# Mutating a minibinder against a Poribacteria sorting-domain protein

The target is the secretion system C-terminal sorting domain-containing protein from Poribacteria bacterium.

Target sequence: MSSETVYNYPNPFRSSQGTTFRYVANEEVEEITVQIFNLNGEPIGILRRNGDGDIKWPNPDLNFGLYVYQMEVQLGTGQTRTFQRLLQVE

Starting binder: MKDELRKKVRKLYKKIASKLDPESRKDFRNLMKKLDPKQFHVLAVALREAVTSPKIIEELIKFLKKVASQ

Folding the sequences together gives this model.
Amino acid sequence: MSSETVYNYPNPFRSSQGTTFRYVANEEVEEITVQIFNLNGEPIGILRRNGDGDIKWPNPDLNFGLYVYQMEVQLGTGQTRTFQRLLQVE
Amino acid sequence: MKDELRKKVRKLYKKIASKLDPESRKDFRNLMKKLDPKQFHVLAVALREAVTSPKIIEELIKFLKKVASQ
Repeated sequence: MSSETVYNYPNPFRSSQGTTFRYVANEEVEEITVQIFNLNGEPIGILRRNGDGDIKWPNPDLNFGLYVYQMEVQLGTGQTRTFQRLLQVE
Repeated sequence: MKDELRKKVRKLYKKIASKLDPESRKDFRNLMKKLDPKQFHVLAVALREAVTSPKIIEELIKFLKKVASQ
């Protein structure tokens, strides 16, 4: 069974740099959604992409600190996978 | 009931509590008293990452101090 890898780079990042979200697996991808939350649990952004590939966030305009993102990956099979990772803005 | 999320957060916190100074531990306990239940999920993610990362612990300490000053 393949190991899925979910990450963003750079991490940490400055808002002026932006960051890029990535899903890596040996599976057909229909859509990727990234939703971002502050530590108070409030949604502060959402990004979407059809097909596999990187999702760039070039100008998020975020304050310094920790955030969490949730990546939802819709596969060609109809299955959805969900991941949650830490996002660090410096 | 949100007790399971609160319990998960406490379990994760216990893994890093010894790495926090007493003031930060007090700040965390106070934060737990006032967190909206939906915030526990987000905090659990941050705590899980902190278990293996001293840098994330430093950032959590900064967050706790910020919340305590409000």

All structures and binding outcomes here are computed predictions, not measurements.

## 1. F63->L

The mutation F63->L, in binder helix 4, is predicted to weaken binding greatly. The phenylalanine rests against target L39, whereas the leucine design cannot be placed reliably. Both side chains are hydrophobic, so the flat ring may be what matters.

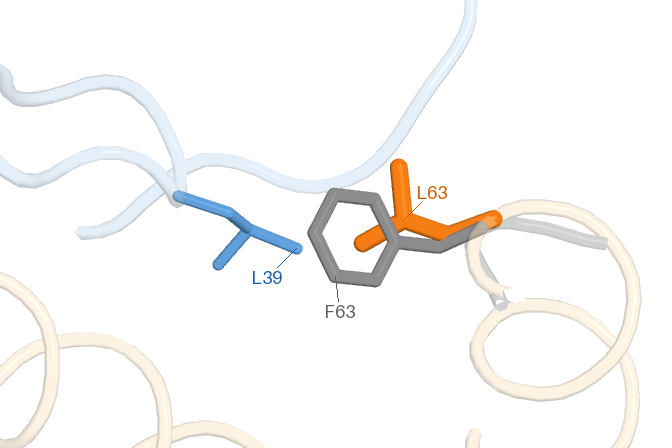
F63->L overlaid on the earlier pose, with the old side chain gray, the new one orange and target L39 blue. These views use one predicted model apiece and draw its polar contacts as dashes; the description keeps to bonds found in a majority of the models.

## 2. I56->L

With I56->L in helix 4, predicted affinity falls sharply. Isoleucine contacts L86 on a target strand, and its isomer yields no dependable pose. Moving the branch outward by one carbon keeps the volume, which suggests a fit sensitive to shape.

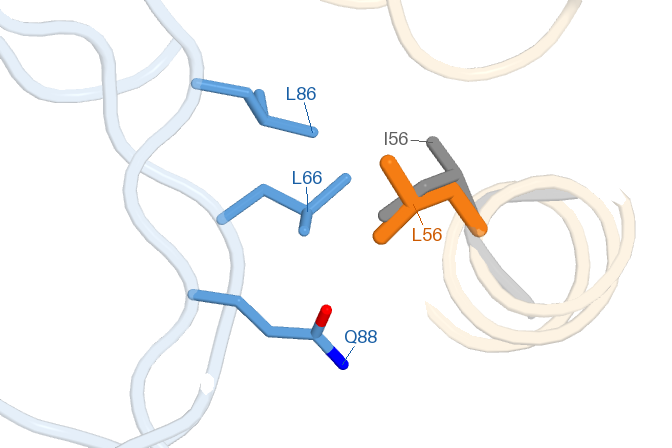
I56->L overlaid on the earlier pose, beside target L66, L86 and Q88.

## 3. E49->D, I56->M, E59->D and F63->V

This design, combining E49->D, I56->M, E59->D and F63->V, ranks far worse. Originally, binder E49 and I56 meet target L86, binder E59 meets target L66, and binder F63 meets target L39. Shortening most of these side chains may loosen the packing, but the new pose is uncertain and no mutation can be singled out.

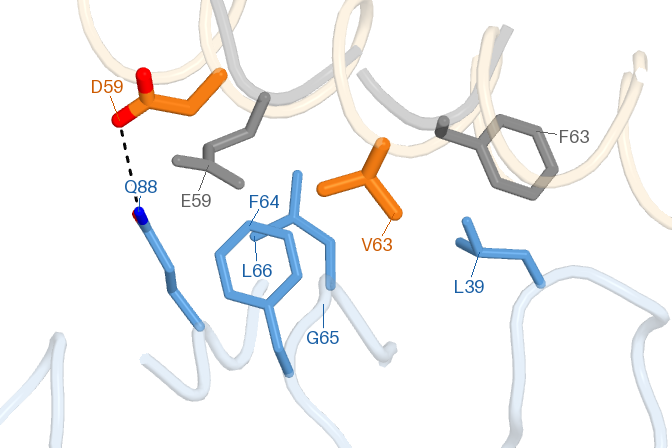
F63->V and E59->D with target L39, F64, G65, L66 and Q88.

## 4. A46->G, E49->T, K55->Y and L60->I

Predicted binding is much weaker with A46->G, E49->T, K55->Y and L60->I. In the running best, binder A46 and K55 only graze the target, while binder E49 and L60 lie against target L86 and L66, respectively. No clear pose emerges afterward. Glycine and beta-branched residues tend to be poorer helix formers, one possible cost among several.

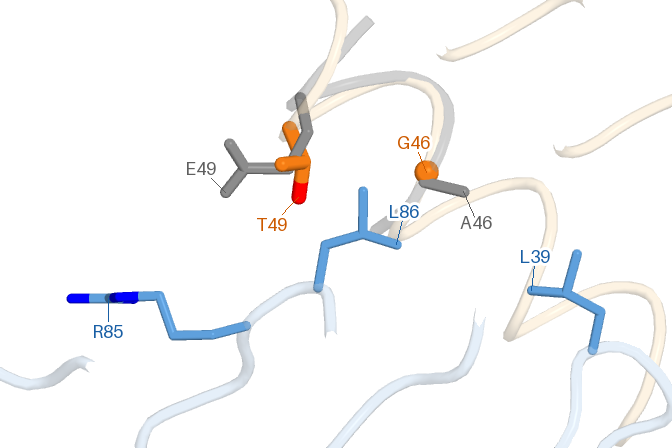
E49->T and A46->G overlaid on the earlier pose, near target L39, R85 and L86.

## 5. V45->L

V45->L, in helix 3, is predicted to be very harmful. Valine nestles against the target strand residues V68, Q84 and R85. The longer leucine may not fit there, though the complex is too uncertain to show a clash.

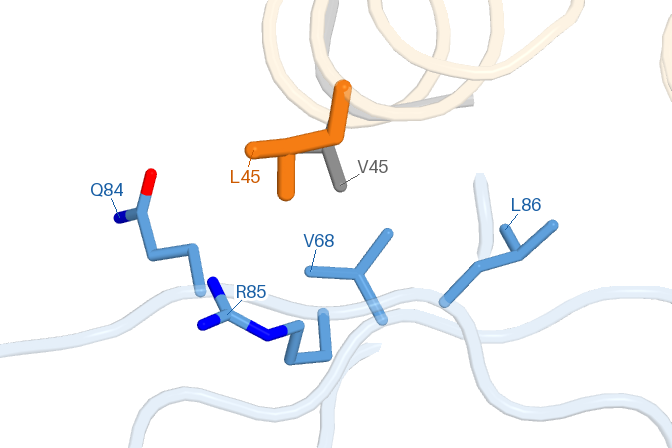
V45->L overlaid on the earlier pose, with target V68, Q84, R85 and L86.

## 6. Q39->L

Predicted affinity falls steeply with Q39->L in helix 3. The binder's glutamine hydrogen-bonds to target loop residue N40, including its backbone. Leucine's side chain cannot form such bonds, which plausibly explains why this design finds no convincing placement.

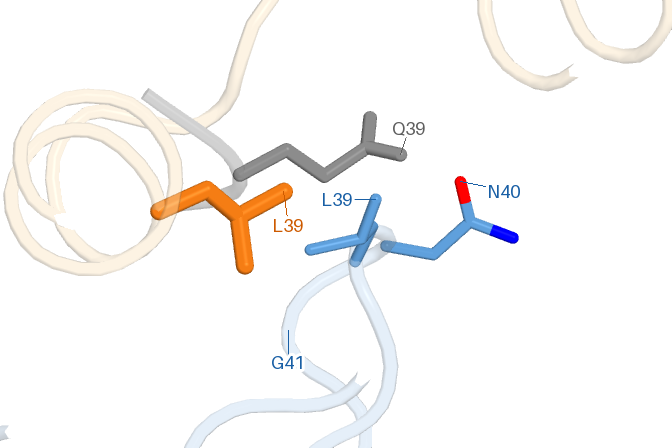
Binder mutation Q39->L beside target L39, N40 and G41.

## 7. E59->R

The charge reversal E59->R in helix 4 ranks worse. Glutamate lies against target L66, presumably through its methylene groups, and the arginine design has no trustworthy pose. Either the extra length or the positive charge could be responsible.

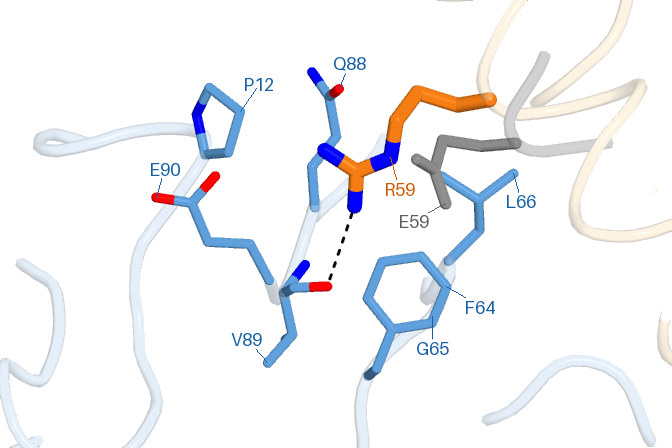
E59->R among target residues including F64, L66, Q88 and E90.

## 8. V45->Q

V45->Q is predicted to weaken binding severely. Valine's packing against target V68, Q84 and R85 gives way to an unresolved complex. Since polar glutamine and nonpolar leucine both fare badly, the site appears to prefer a compact side chain.

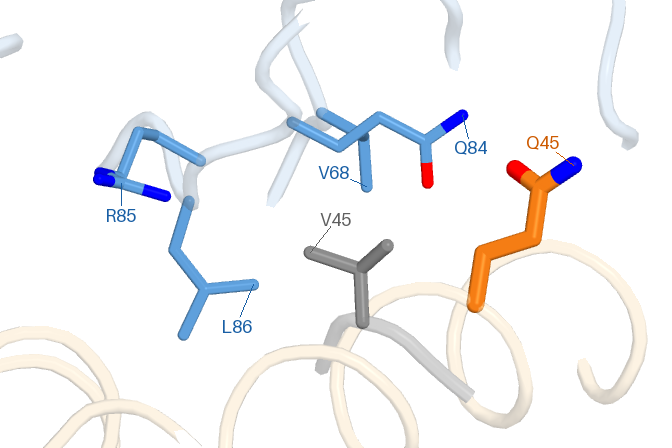
V45->Q with target V68, Q84, R85 and L86.

## 9. L60->G

After L60->G in helix 4, predicted binding is far weaker. The mutation removes the side chain that touches target L66 and leaves the binder's position in doubt. Lost hydrophobic packing and a more flexible helix could both contribute.

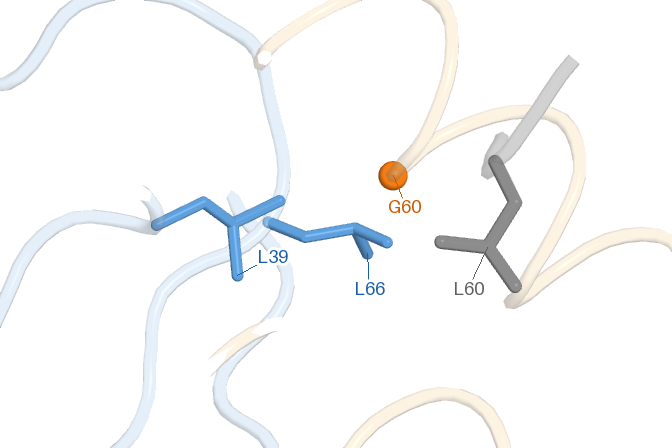
L60->G overlaid on the earlier pose, near target L39 and L66.

## 10. V42->Y, V45->I, E49->I and K55->R

Together, V42->Y, V45->I, E49->I and K55->R rank far worse. Binder V42 sits against target L39 and V68, a helical turn from binder V45. Enlarging both valines may hold helix 3 off the target, but there is no reliable pose to confirm this, and the other mutations may share the blame.

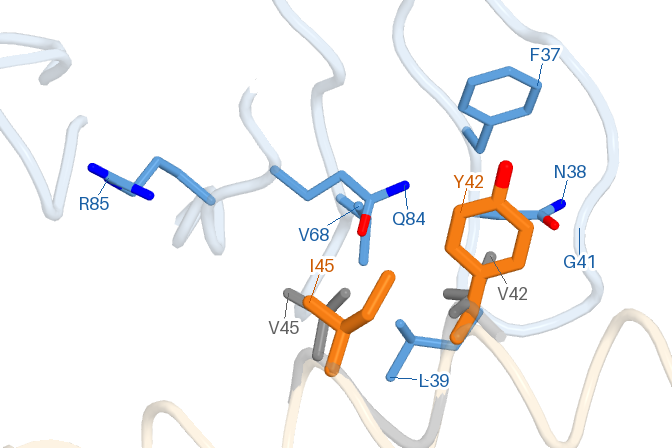
V42->Y and V45->I with target residues including F37, L39, V68 and Q84.

## 11. E49->I

On its own, E49->I in helix 3 is predicted to be highly harmful. Glutamate leans on target L86, so a hydrophobic replacement might seem suitable, yet the design has no well-defined pose. The contacts do not explain this. The starting binder is still the running best.

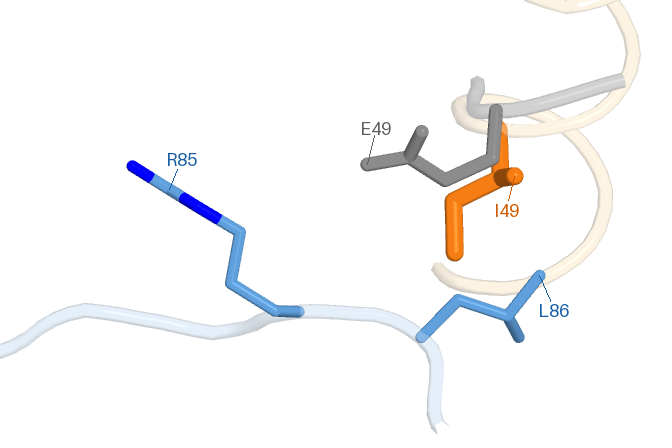
E49->I overlaid on the earlier pose, beside target R85 and L86.

## 12. H41->M

With H41->M in helix 3, predicted affinity rises sharply. Histidine touches and hydrogen-bonds to target Q84. Methionine gives up that bond, keeps the packing and also reaches target F37. Nearby, binder K38 gains contact with target F37 and G41, while binder Q39 keeps only its backbone-directed hydrogen bond to target N40.

A flexible thioether suits an aromatic neighbor, and covering target F37 seems to outweigh the lost polar bonds. This design becomes the running best, and H41->M is carried forward.

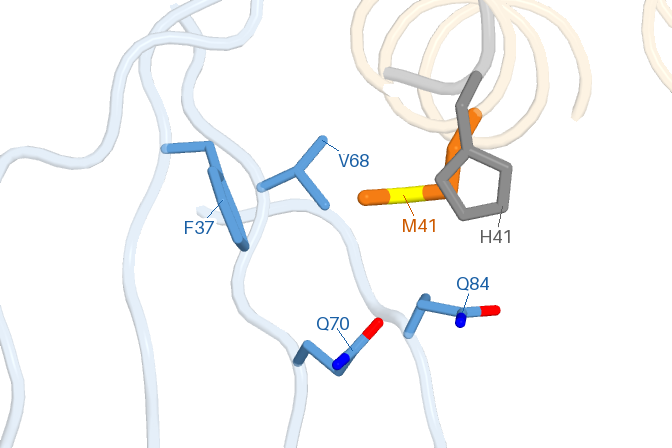
H41->M with target F37, V68, Q70 and Q84.

## 13. L60->Y

Adding L60->Y makes predicted binding much weaker. Leucine's contact with target L66 gives way to a complex that cannot be modelled with confidence. As glycine is also disfavored, the position probably needs a medium-sized hydrophobic group.

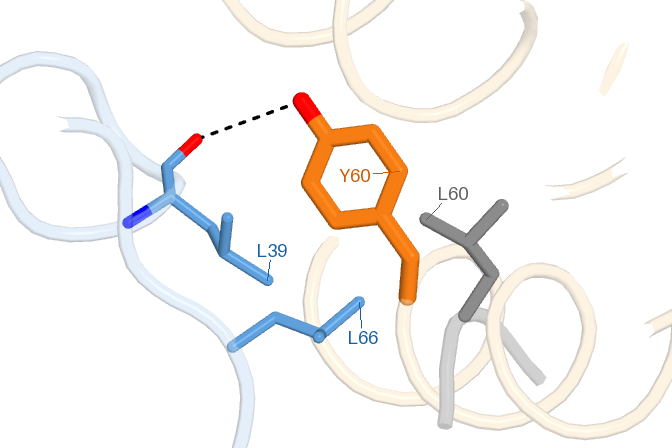
L60->Y beside target L39 and L66.

## 14. L20->I, E58->R, E59->Q and F63->H

The combination of L20->I, E58->R, E59->Q and F63->H is predicted to strengthen binding. Binder positions 20, in a loop, and 58, in helix 4, make no lasting target contact before or after. Binder Q59 retains glutamate's length and its contact with target L66, and binder H63 keeps a flat ring against target L39, though phenylalanine's contact with target N40 is lost.

These contacts do not explain the gain, and no one mutation can be credited. All four are carried forward in the new running best.

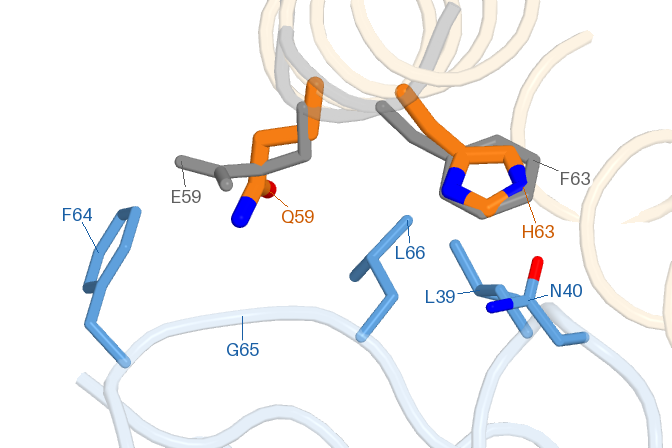
E59->Q and F63->H with target L39, N40, F64, G65 and L66.

## 15. K38->N

K38->N in helix 3 is predicted to be harmless, ranking about the same. Lysine touches target F37 and G41, while the shorter asparagine reaches only G41. The lost contact seems dispensable, perhaps because binder M41 also covers that ring. The running best keeps its lysine.

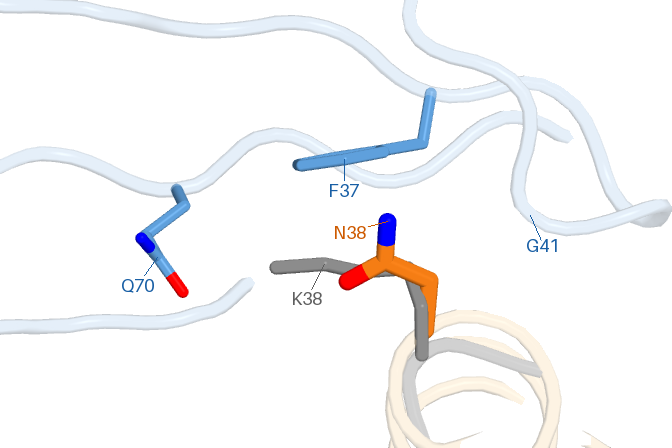
K38->N near target F37, G41 and Q70.

## 16. H63->N

Predicted affinity falls a long way with H63->N. Both residues touch target L39, so contact alone does not account for the difference. Together with the result for leucine, this points to a preference for an aromatic ring.

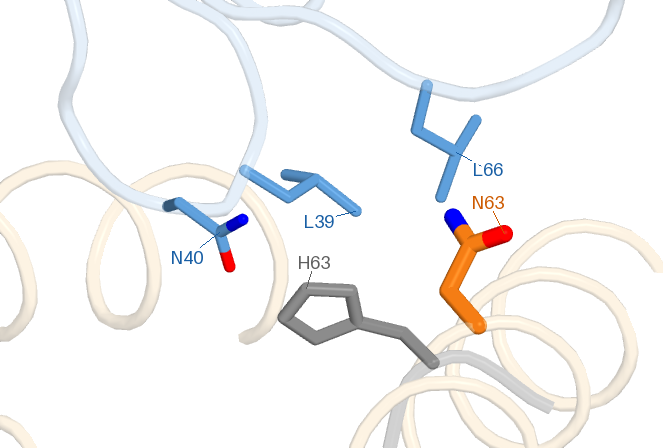
H63->N with target L39, N40 and L66.

## 17. K38->A, E49->D, I56->V and L60->H

The design carrying K38->A, E49->D, I56->V and L60->H ranks far worse. It trims side chains facing target F37 and L86 and puts a polar ring where leucine meets target L66. Poorer coverage of these hydrophobic residues is a plausible cause, but the pose is undetermined and the effects cannot be separated.

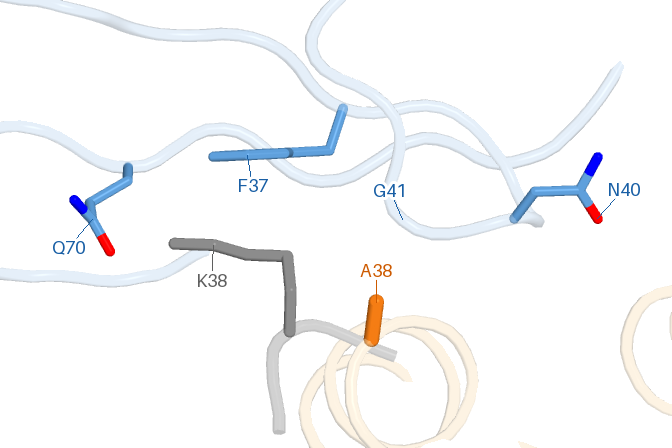
K38->A near target F37, N40, G41 and Q70.

## 18. I56->D

I56->D is predicted to weaken binding drastically. It replaces the hydrocarbon against target L86 with a short carboxylate, which is costly to remove from water, and no credible pose results. Given the leucine design, both shape and nonpolar character probably count here.

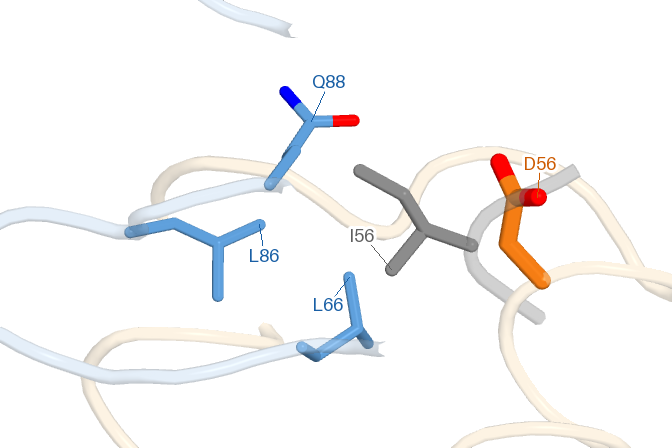
I56->D overlaid on the earlier pose, with target L66, L86 and Q88.

## 19. Q39->E, V42->R, V45->L and L60->F

With Q39->E, V42->R, V45->L and L60->F, predicted binding is far weaker. The binder shifts, and its E39 touches target G41 in place of the hydrogen bond to target N40. Binder R42 trades target L39 and G41 for Q70 and Q84, and binder L45 retains only target Q84. Binder K38 and M41 both leave target F37.

New contacts, from binder F60 to target L86 and from binder A46 to target V68, Q84 and R85, do not compensate. The added bulk may force a less complementary fit, although no mutation is isolated.

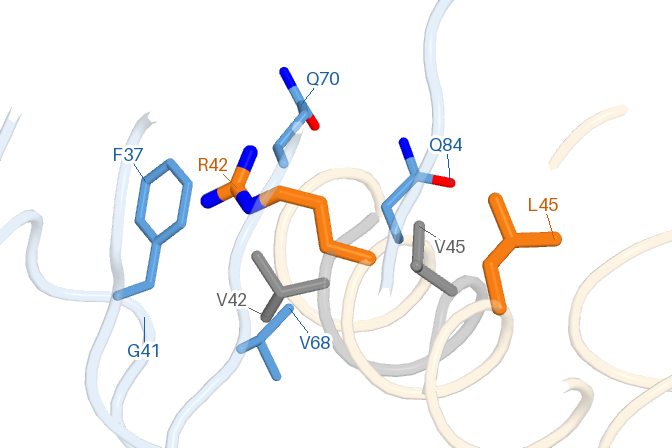
V42->R and V45->L, with the old binder overlaid on the new pose, beside target F37, G41, V68, Q70 and Q84.

## What the predictions favor

The overall best is design 14, which carries L20->I, H41->M, E58->R, E59->Q and F63->H. It ranks far better than the start, and its interface is confidently modelled.

Final binder: MKDELRKKVRKLYKKIASKIDPESRKDFRNLMKKLDPKQFMVLAVALREAVTSPKIIRQLIKHLKKVASQ

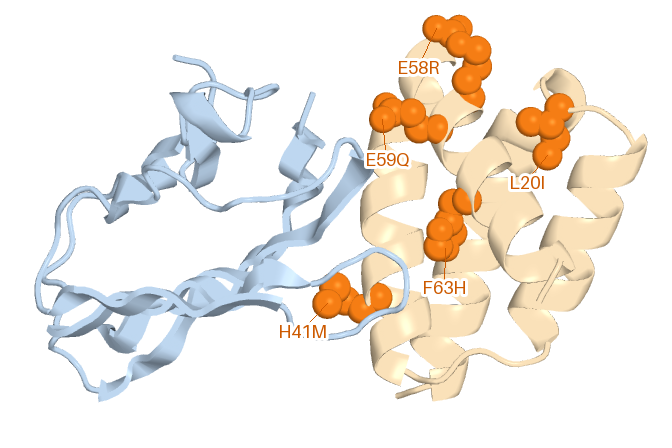
The final complex, with the target pale blue, the binder pale orange and side chains that differ from the start as orange spheres.

The predictions favor two helices fitted closely over the target's hydrophobic F37, L39, L66, V68 and L86. On binder helix 3, they favor a hydrogen-bonding glutamine at 39, a flexible nonpolar methionine at 41, a compact valine at 45 and glutamate over isoleucine at 49. The methionine is the only gain traced to a single mutation. Binder V42 is central too, though changed only in combinations, while position 38 tolerates asparagine. Binder R48, never mutated, hydrogen-bonds to the backbone of target Q84 despite lying near the like-charged target R85.

On binder helix 4, they favor isoleucine at 56, glutamine or glutamate at 59, leucine at 60 and an aromatic ring at 63. The changes to avoid, by these predictions, are lengthening position 45, placing arginine at 59, removing the ring at 63, and altering the size or shape of the hydrophobic side chains at 56 and 60, even by a swap as modest as I56->L.